Engineer: The target is a type II toxin-antitoxin system HicA family toxin from an Anaerolineales bacterium.

Target sequence: MTQQEKLRRRLEQTPKTIRFEDIDRLLKAHGFQVRQPRSGSSHHFYKRGRIAVSVPRRRPYVLPIYVKLVLEAIDRAEKEANDD

Starting nanobody, numbered sequentially: QVQLVESGGGLVQAGGSLRLSCAASGFTVSIQVMAWYRQAPGKEREWVAAISTSDGDTRYADSVKGRFTISRDNAKNTVYLQMNSLKPEDTAVYYCNVDALIGADYAEEYWGQGTQVTVSA

The predicted pose of the binder on its target:
Amino acid sequence: MTQQEKLRRRLEQTPKTIRFEDIDRLLKAHGFQVRQPRSGSSHHFYKRGRIAVSVPRRRPYVLPIYVKLVLEAIDRAEKEANDD
Amino acid sequence: QVQLVESGGGLVQAGGSLRLSCAASGFTVSIQVMAWYRQAPGKEREWVAAISTSDGDTRYADSVKGRFTISRDNAKNTVYLQMNSLKPEDTAVYYCNVDALIGADYAEEYWGQGTQVTVSA
């Protein structure tokens, strides 16, 4: 099992204990580019093709609703790349 | 112009119920998440509940699970928080929060002004 596959599995299995740095690493590994938050915002913007997702930085863990959004964004981005 | 307007707060006895509303207007962009947070005196603001606009999935803080329900009305761009079995420790200012994607360029977070909820013993 690759490091990306292990990381994705952690997001799926333990969404309450996922650090922002893990989200950032997984999205980048799937070809998303990040823009820094606008001044005063904790939200990081990630984009690959037409797929975008916003993720707020929180300590110690990202809210589980955003972990799910990240997984959905990755799946949609991979599907879009395969369907062109 | 984006606006978030909370309503439905008030004073209630322990064991009672309140329903908060947050009307979101002026959004010409993709809303990802609508959420409720609260801040009690002398404490940091804490997350309470969130709802995803993509599939309606809901998540709750452990302290409110089973007592609070977040929901939304897609036609009105309104999010609700039904609060049942209220306890004095639920006393706080409750804030509506919206996370939105602005075109293809960036993300923006919006906050309402807050509505006071006071639960008396």
């Amino acid at each position: 099992m690759t490091q990306q596959e292990k990381l994705r599995r952690r997001l799926e299995q333990t969404p309450k204990t996922i650090r922002f740095e893990d989200i950032d690493r997984l999205l980048k590994a799937h070809g998303f580019q990040v823009r820094q938050p606008r001044s005063g915002s904790s939200h990081h913007f990630y984009k690959r093709g037409r797929i975008a997702v916003s993720v707020p930085r929180r300590r110690p863990y990202v809210l589980p609703i955003y972990v799910k959004l990240v997984l959905e964004a990755i799946d949609r981005a991979e599907k879009e790349a395969n369907d062109d | 112009q984006v606006q978030l307007v909370e309503s439905g707060g008030g004073l209630v006895q322990a064991g009672g119920s309140l329903r908060l509303s947050c009307a979101a207007s002026g959004f010409t962009v993709s809303i990802q998440v609508m959420a409720w947070y609260r801040q009690a005196p002398g404490k940091e603001r804490e997350w309470v509940a969130a709802i995803s606009t993509s599939d309606g999935d809901t998540r709750y803080a452990d302290s409110v699970k089973g007592r609070f329900t977040i929901s939304r009305d897609n036609a009105k761009n309104t999010v609700y928080l039904q609060m049942n079995s209220l306890k004095p420790e639920d006393t706080a200012v409750y804030y509506c929060n919206v996370d939105a994607l602005i075109g293809a360029d960036y993300a923006e977070e919006y906050w309402g002004q807050g509505t006071q909820v006071t639960v008396s013993a």

Analyst: All structures and effects here come from computation, not experiment.

Engineer: Is S52P/E108Y predicted to bind tighter or looser than the starting design?

Analyst: Looser. In CDR2, proline touches target I65 as serine did. In CDR3, tyrosine gives up glutamate's salt bridge to target R38 and finds no stable partner. Binder D99 also loses its hydrogen bond to target S54.

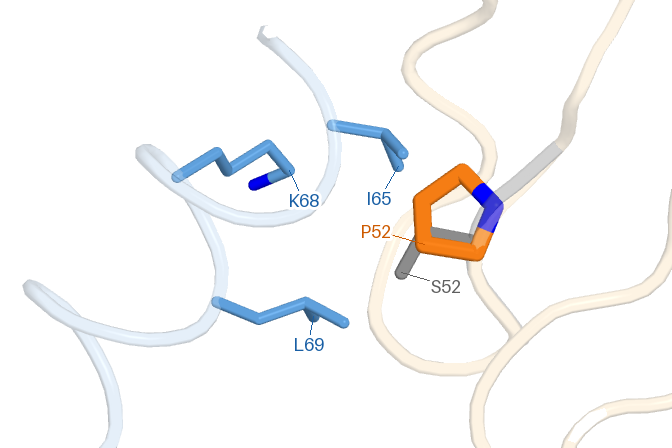
S52P near target I65, K68 and L69, with the old side chain gray, the new one orange and target residues blue. Each close-up shows one of several predicted models, with close polar atoms joined by dashes; the description keeps to bonds found in a majority of the models.

Engineer: Does D99E/L101F in CDR3 send predicted binding up, down or flat?

Analyst: Down. Glutamate keeps the hydrogen bonds to target H43, S54 and Y66. Phenylalanine retains leucine's contacts with target F45, A52 and V53 but not S54, and binder D105 loses a backbone hydrogen bond to target R35. Larger side chains may fit this strand surface less well.

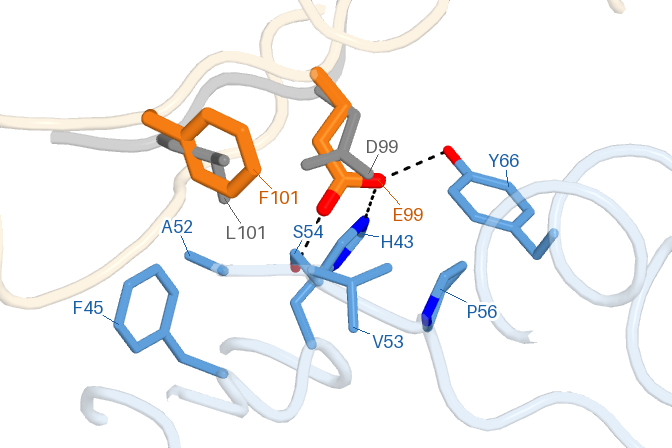
D99E/L101F with target H43, F45, S54 and Y66.

Engineer: Does Q32N/E108K make the modelled binder less sticky?

Analyst: Yes, and no reliable pose emerges. Binder Q32, in CDR1, hydrogen-bonds to the backbone of target S54 and touches L69. Asparagine may be too short for that, while lysine could be repelled by target R38.

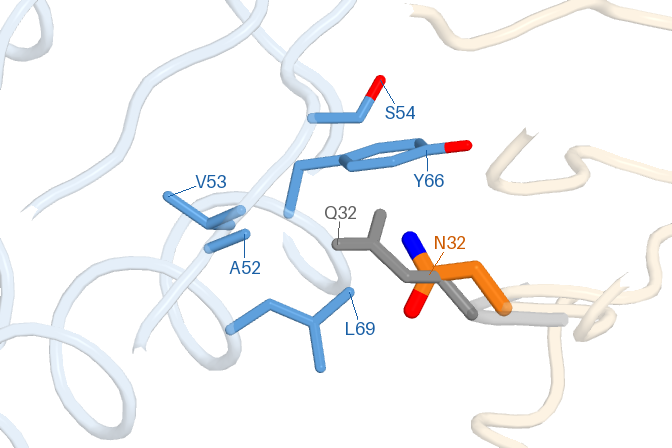
Q32N near target S54 and L69.

Engineer: Is A104L/Y106F predicted to be tighter or looser?

Analyst: Tighter, so it becomes the baseline. In CDR3, alanine only grazed the target, whereas leucine rests against target K47 and R50, probably using the nonpolar stems of their side chains. Phenylalanine, like tyrosine, makes only glancing contact. Leucine is the likelier contributor, though it is not tested alone.

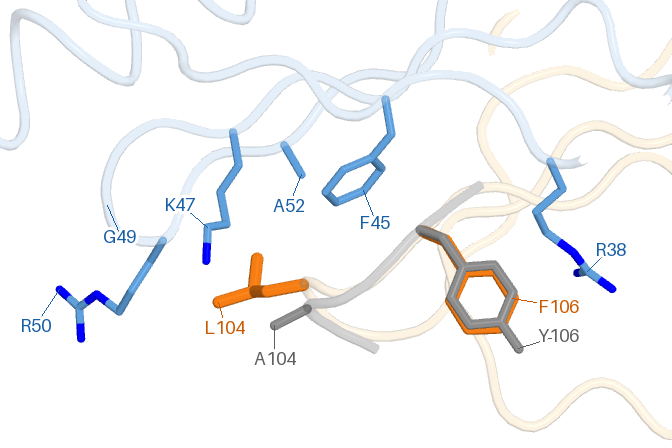
A104L/Y106F with target R38, F45, K47 and R50.

Engineer: Up, down or flat for Q32L/S54F?

Analyst: Sharply down in the prediction, with no trustworthy pose. Leucine cannot make glutamine's hydrogen bond to the target backbone, and phenylalanine cannot make binder S54's bond from CDR2 to target E72. Losing either could matter.

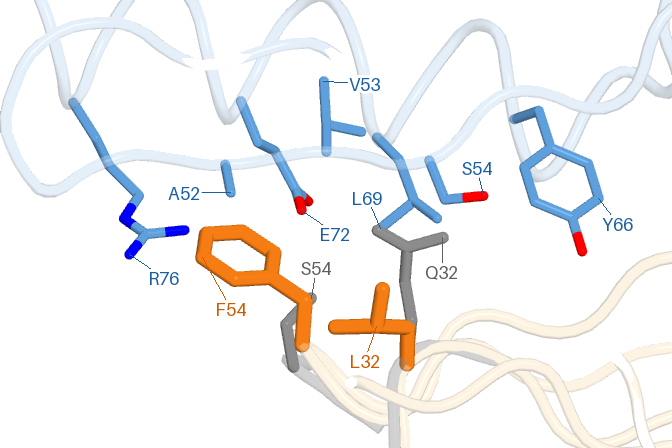
Q32L/S54F laid onto the earlier design's pose, near target S54, L69 and E72.

Engineer: Is the binder predicted to be less sticky with S52A/D57E?

Analyst: No, stickier, and this is the new baseline. Alanine keeps the contact with target I65 and may suit that hydrophobic helix residue better than serine. Glutamate still lies against target K68 but lacks aspartate's salt bridge. Binder F106 now settles against target R38. These contacts only partly explain the gain.

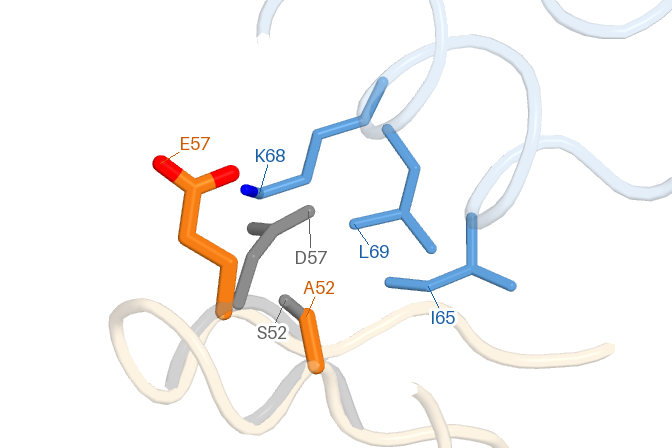
S52A/D57E with target I65, K68 and L69.

Engineer: Tighter or looser with L101W/E109R?

Analyst: Much looser, by prediction. Tryptophan, like phenylalanine before it, misses target S54. Arginine, in CDR3, keeps the contact with target H43 and adds P56. But binder L104 leaves target K47 and R50, and binder Q32 loosens against target S54, suggesting that the added bulk displaces the loops.

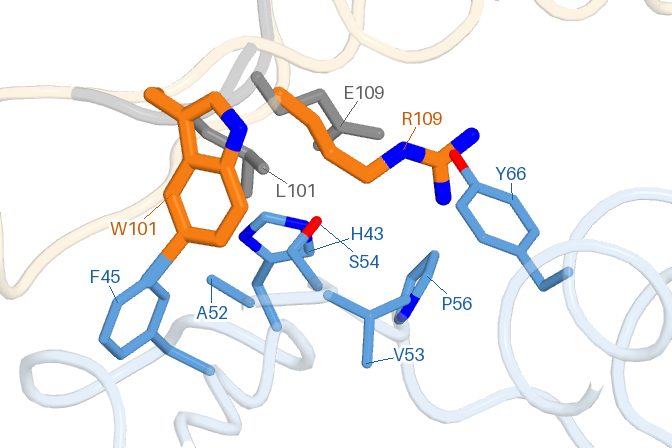
L101W/E109R with target H43, F45, S54 and P56.

Engineer: Which way does predicted binding go with E57R/R59I in CDR2?

Analyst: Down. Position 57 still touches target K68, and position 59 target P64 and I65. However, two salt bridges vanish: binder D55 to target K68, and framework D62 to target K16. An arginine beside K68 plausibly upsets the charge pairing.

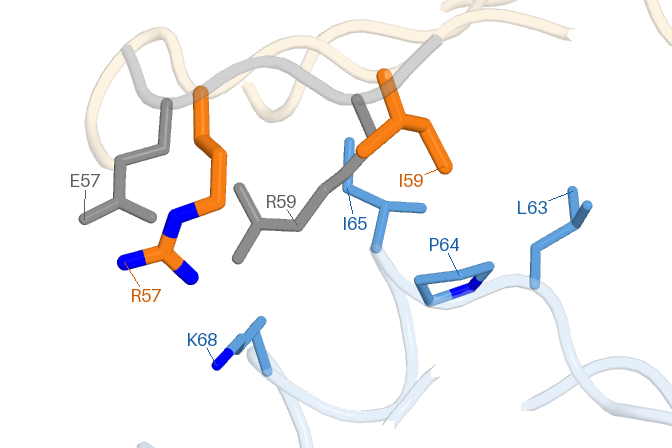
E57R/R59I with target P64, I65 and K68.

Engineer: Does A52Y/E109H reduce predicted stickiness?

Analyst: Yes, greatly, and the pose becomes uncertain. Binder A52 sits against target I65, where tyrosine may not fit. Binder E109's contact with target H43 is also at stake, so the cause stays open.

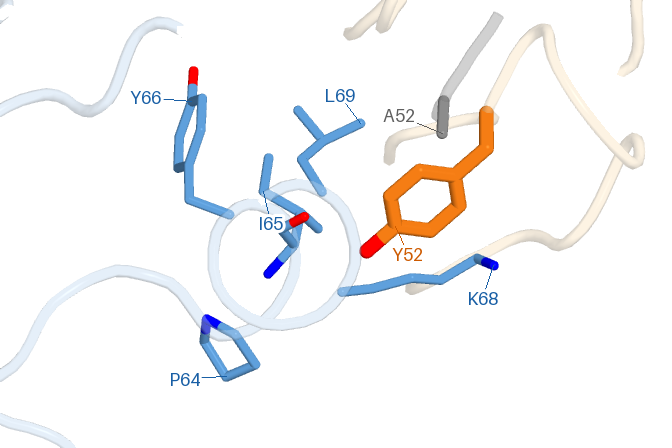
A52Y near target I65, K68 and L69.

Engineer: Is F106Q/A107W modelled as tighter or looser?

Analyst: Much looser. Glutamine drops the contact with target R38. Tryptophan presses against target F45 and S54, which alanine only brushed, and binder D105 also reaches F45. Yet binder L101 loses target F45 and A52, and binder D99 its bond to target S54. The big ring seems to crowd out its CDR3 neighbors.

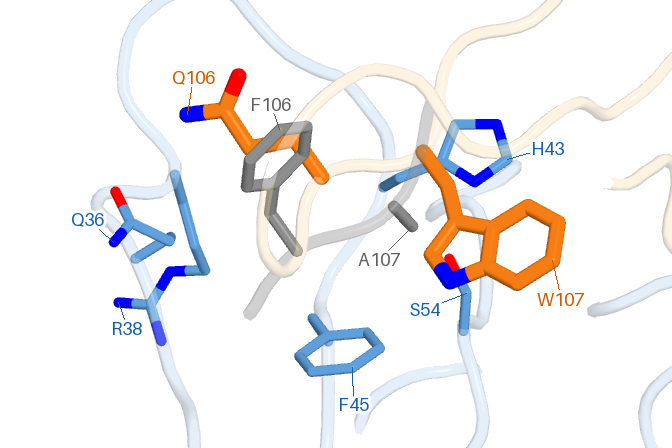
F106Q/A107W with target R38, F45 and S54.

Engineer: Up, down or flat with Q32N/A52N?

Analyst: Far down in the prediction, without a dependable pose. Asparagine again shortens the reach toward target S54, and the second substitution puts a larger, polar group by target I65. Either could be responsible.

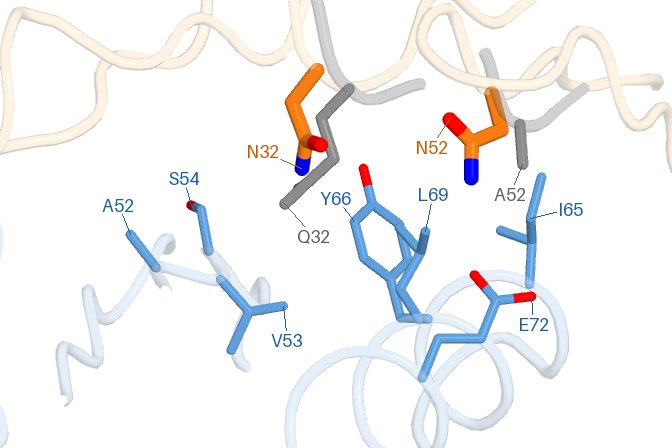
Q32N/A52N near target S54, I65 and L69.

Engineer: Is L104Y/A107N expected to be less sticky?

Analyst: Yes. Tyrosine stays against target R50 but trades close packing with K47 for a backbone hydrogen bond. Asparagine touches target H43 and hydrogen-bonds to target S54, while binder D99 loses its own bond there. The new bonds appear merely to replace existing interactions.

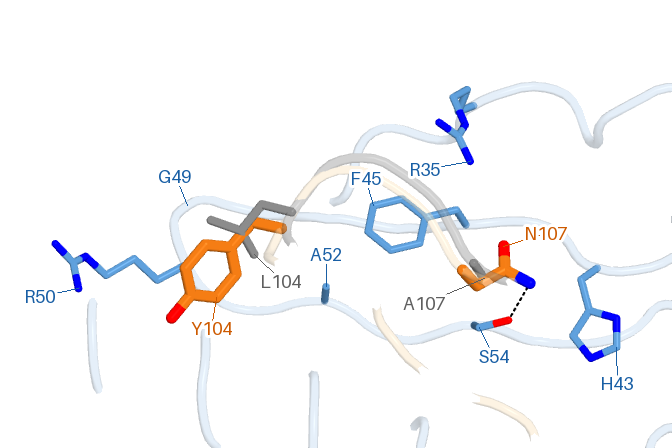
L104Y/A107N with target H43, R50 and S54.

Engineer: Tighter or looser for D55Q/A107Y?

Analyst: Predicted to be far looser. In CDR2, glutamine relieves a possible repulsion from target E72 but reduces the salt bridge with target K68 to a hydrogen bond. Tyrosine covers target F45, V53 and S54, while binder V33, D99 and L101 lose packing against target I65, Y66 and A52, respectively. Again a ring at 107 may be crowding the interface.

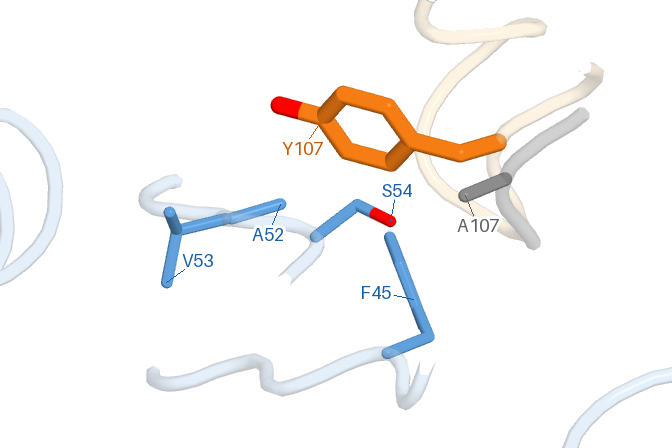
A107Y with target F45, V53 and S54.

Engineer: How does predicted binding move with D99N/F106L?

Analyst: Down. Asparagine keeps hydrogen bonds to target H43 and Y66 but not S54. Leucine only skims target R38, perhaps because a flat ring lies better along arginine.

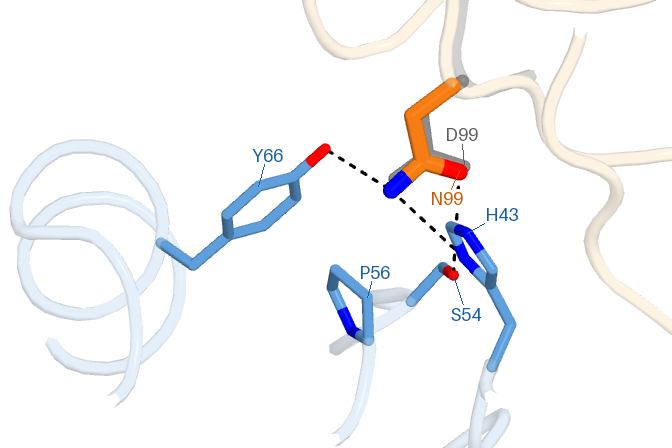
D99N with target H43, S54 and Y66.

Engineer: Does R59Y/L101I lower the modelled stickiness?

Analyst: No, it is about equally sticky, so the baseline stays. Tyrosine adds target K68 to arginine's contacts with P64 and I65. Binder A52 also reaches K68, binder E57 forms a salt bridge with it, and binder L104 gains a backbone hydrogen bond to target K47. Isoleucine loses target A52, which may offset those gains.

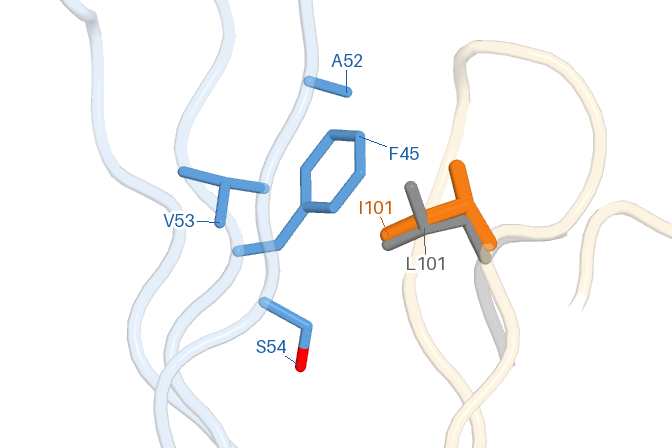
L101I with target F45, A52, V53 and S54.

Engineer: Is R59F/D99V predicted to be tighter or looser?

Analyst: Tighter, and it becomes the baseline. Phenylalanine spans target P64, I65 and K68, and binder A52 and E57 engage K68 as they did with tyrosine. Removing a positive charge near that lysine plausibly helps.

Valine rests against target H43, giving up hydrogen bonds to H43, S54 and Y66, while binder E109 gains one to H43. Binder Q32 and L101 lose packing against target S54. Aspartate's bonds are thus dispensable here, perhaps because burying a charge is costly, but neither substitution can be credited alone.

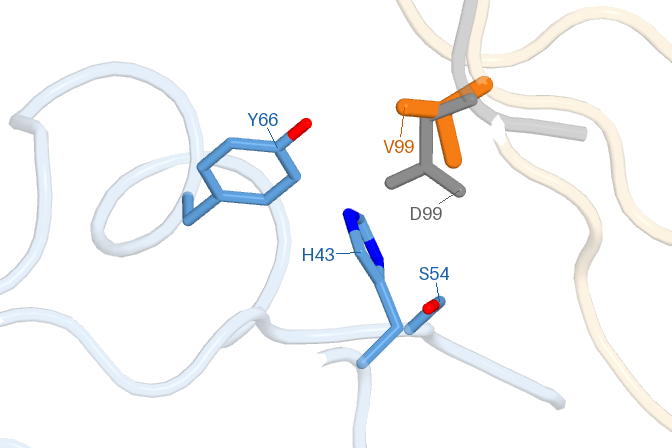
D99V with target H43, S54 and Y66.

Engineer: Up, down or flat for A50I/L104Q?

Analyst: Steeply down, as modelled. In CDR2, isoleucine touches target I65 as alanine did. Glutamine hydrogen-bonds to target K47 but lets go of R50. Binder Q32, A107 and E108 gain contacts, yet binder A52 loses target K68 and binder D62 its salt bridge to target K16. The contacts do not readily explain so large a drop.

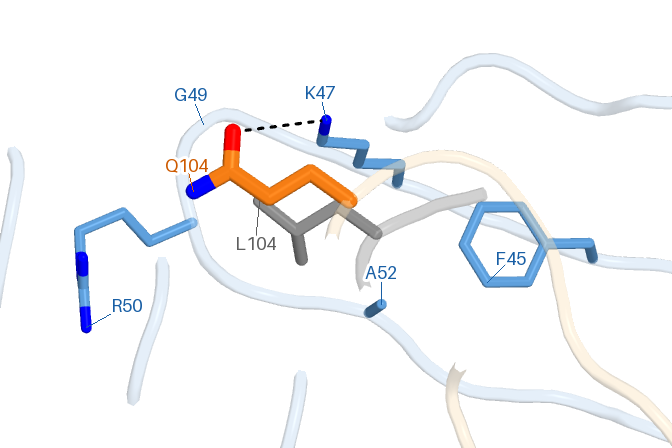
L104Q with target K47 and R50.

Engineer: Which design comes out best overall?

Analyst: The one carrying S52A/D57E/R59F/D99V/A104L/Y106F. It is predicted to bind far better than the start, with moderate confidence in its interface.

Final sequence: QVQLVESGGGLVQAGGSLRLSCAASGFTVSIQVMAWYRQAPGKEREWVAAIATSDGETFYADSVKGRFTISRDNAKNTVYLQMNSLKPEDTAVYYCNVVALIGLDFAEEYWGQGTQVTVSA

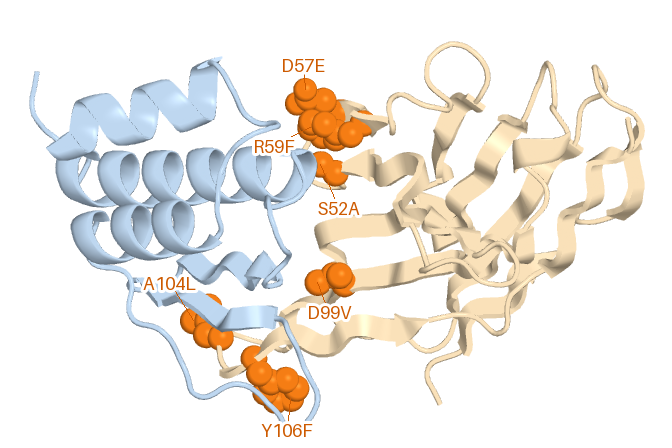
The final complex, with the target pale blue, the binder pale orange and side chains that differ from the start as orange spheres.

Engineer: What does this target want from a binder?

Analyst: Substitutions come in pairs, so individual preferences are inferences. Along the target's helix, the predictions favor small residues at binder 50 and 52 against I65, and an aromatic at 59 across P64, I65 and K68. They favor acids at binder 55 and 57 for target K68 and at 62 for target K16, with serine at 54 for target E72.

Across the strands and nearby loops, they favor leucine at binder 101 against target F45 and A52, leucine at 104 against K47 and R50, and phenylalanine at 106 against R38. Valine at 99 and glutamate at 109 suit target H43.

They disfavor replacing binder Q32, putting large rings at 52, 101 or 107, and adding positive charge near target K68 or R38. Extra contacts tend not to pay when neighboring residues lose theirs.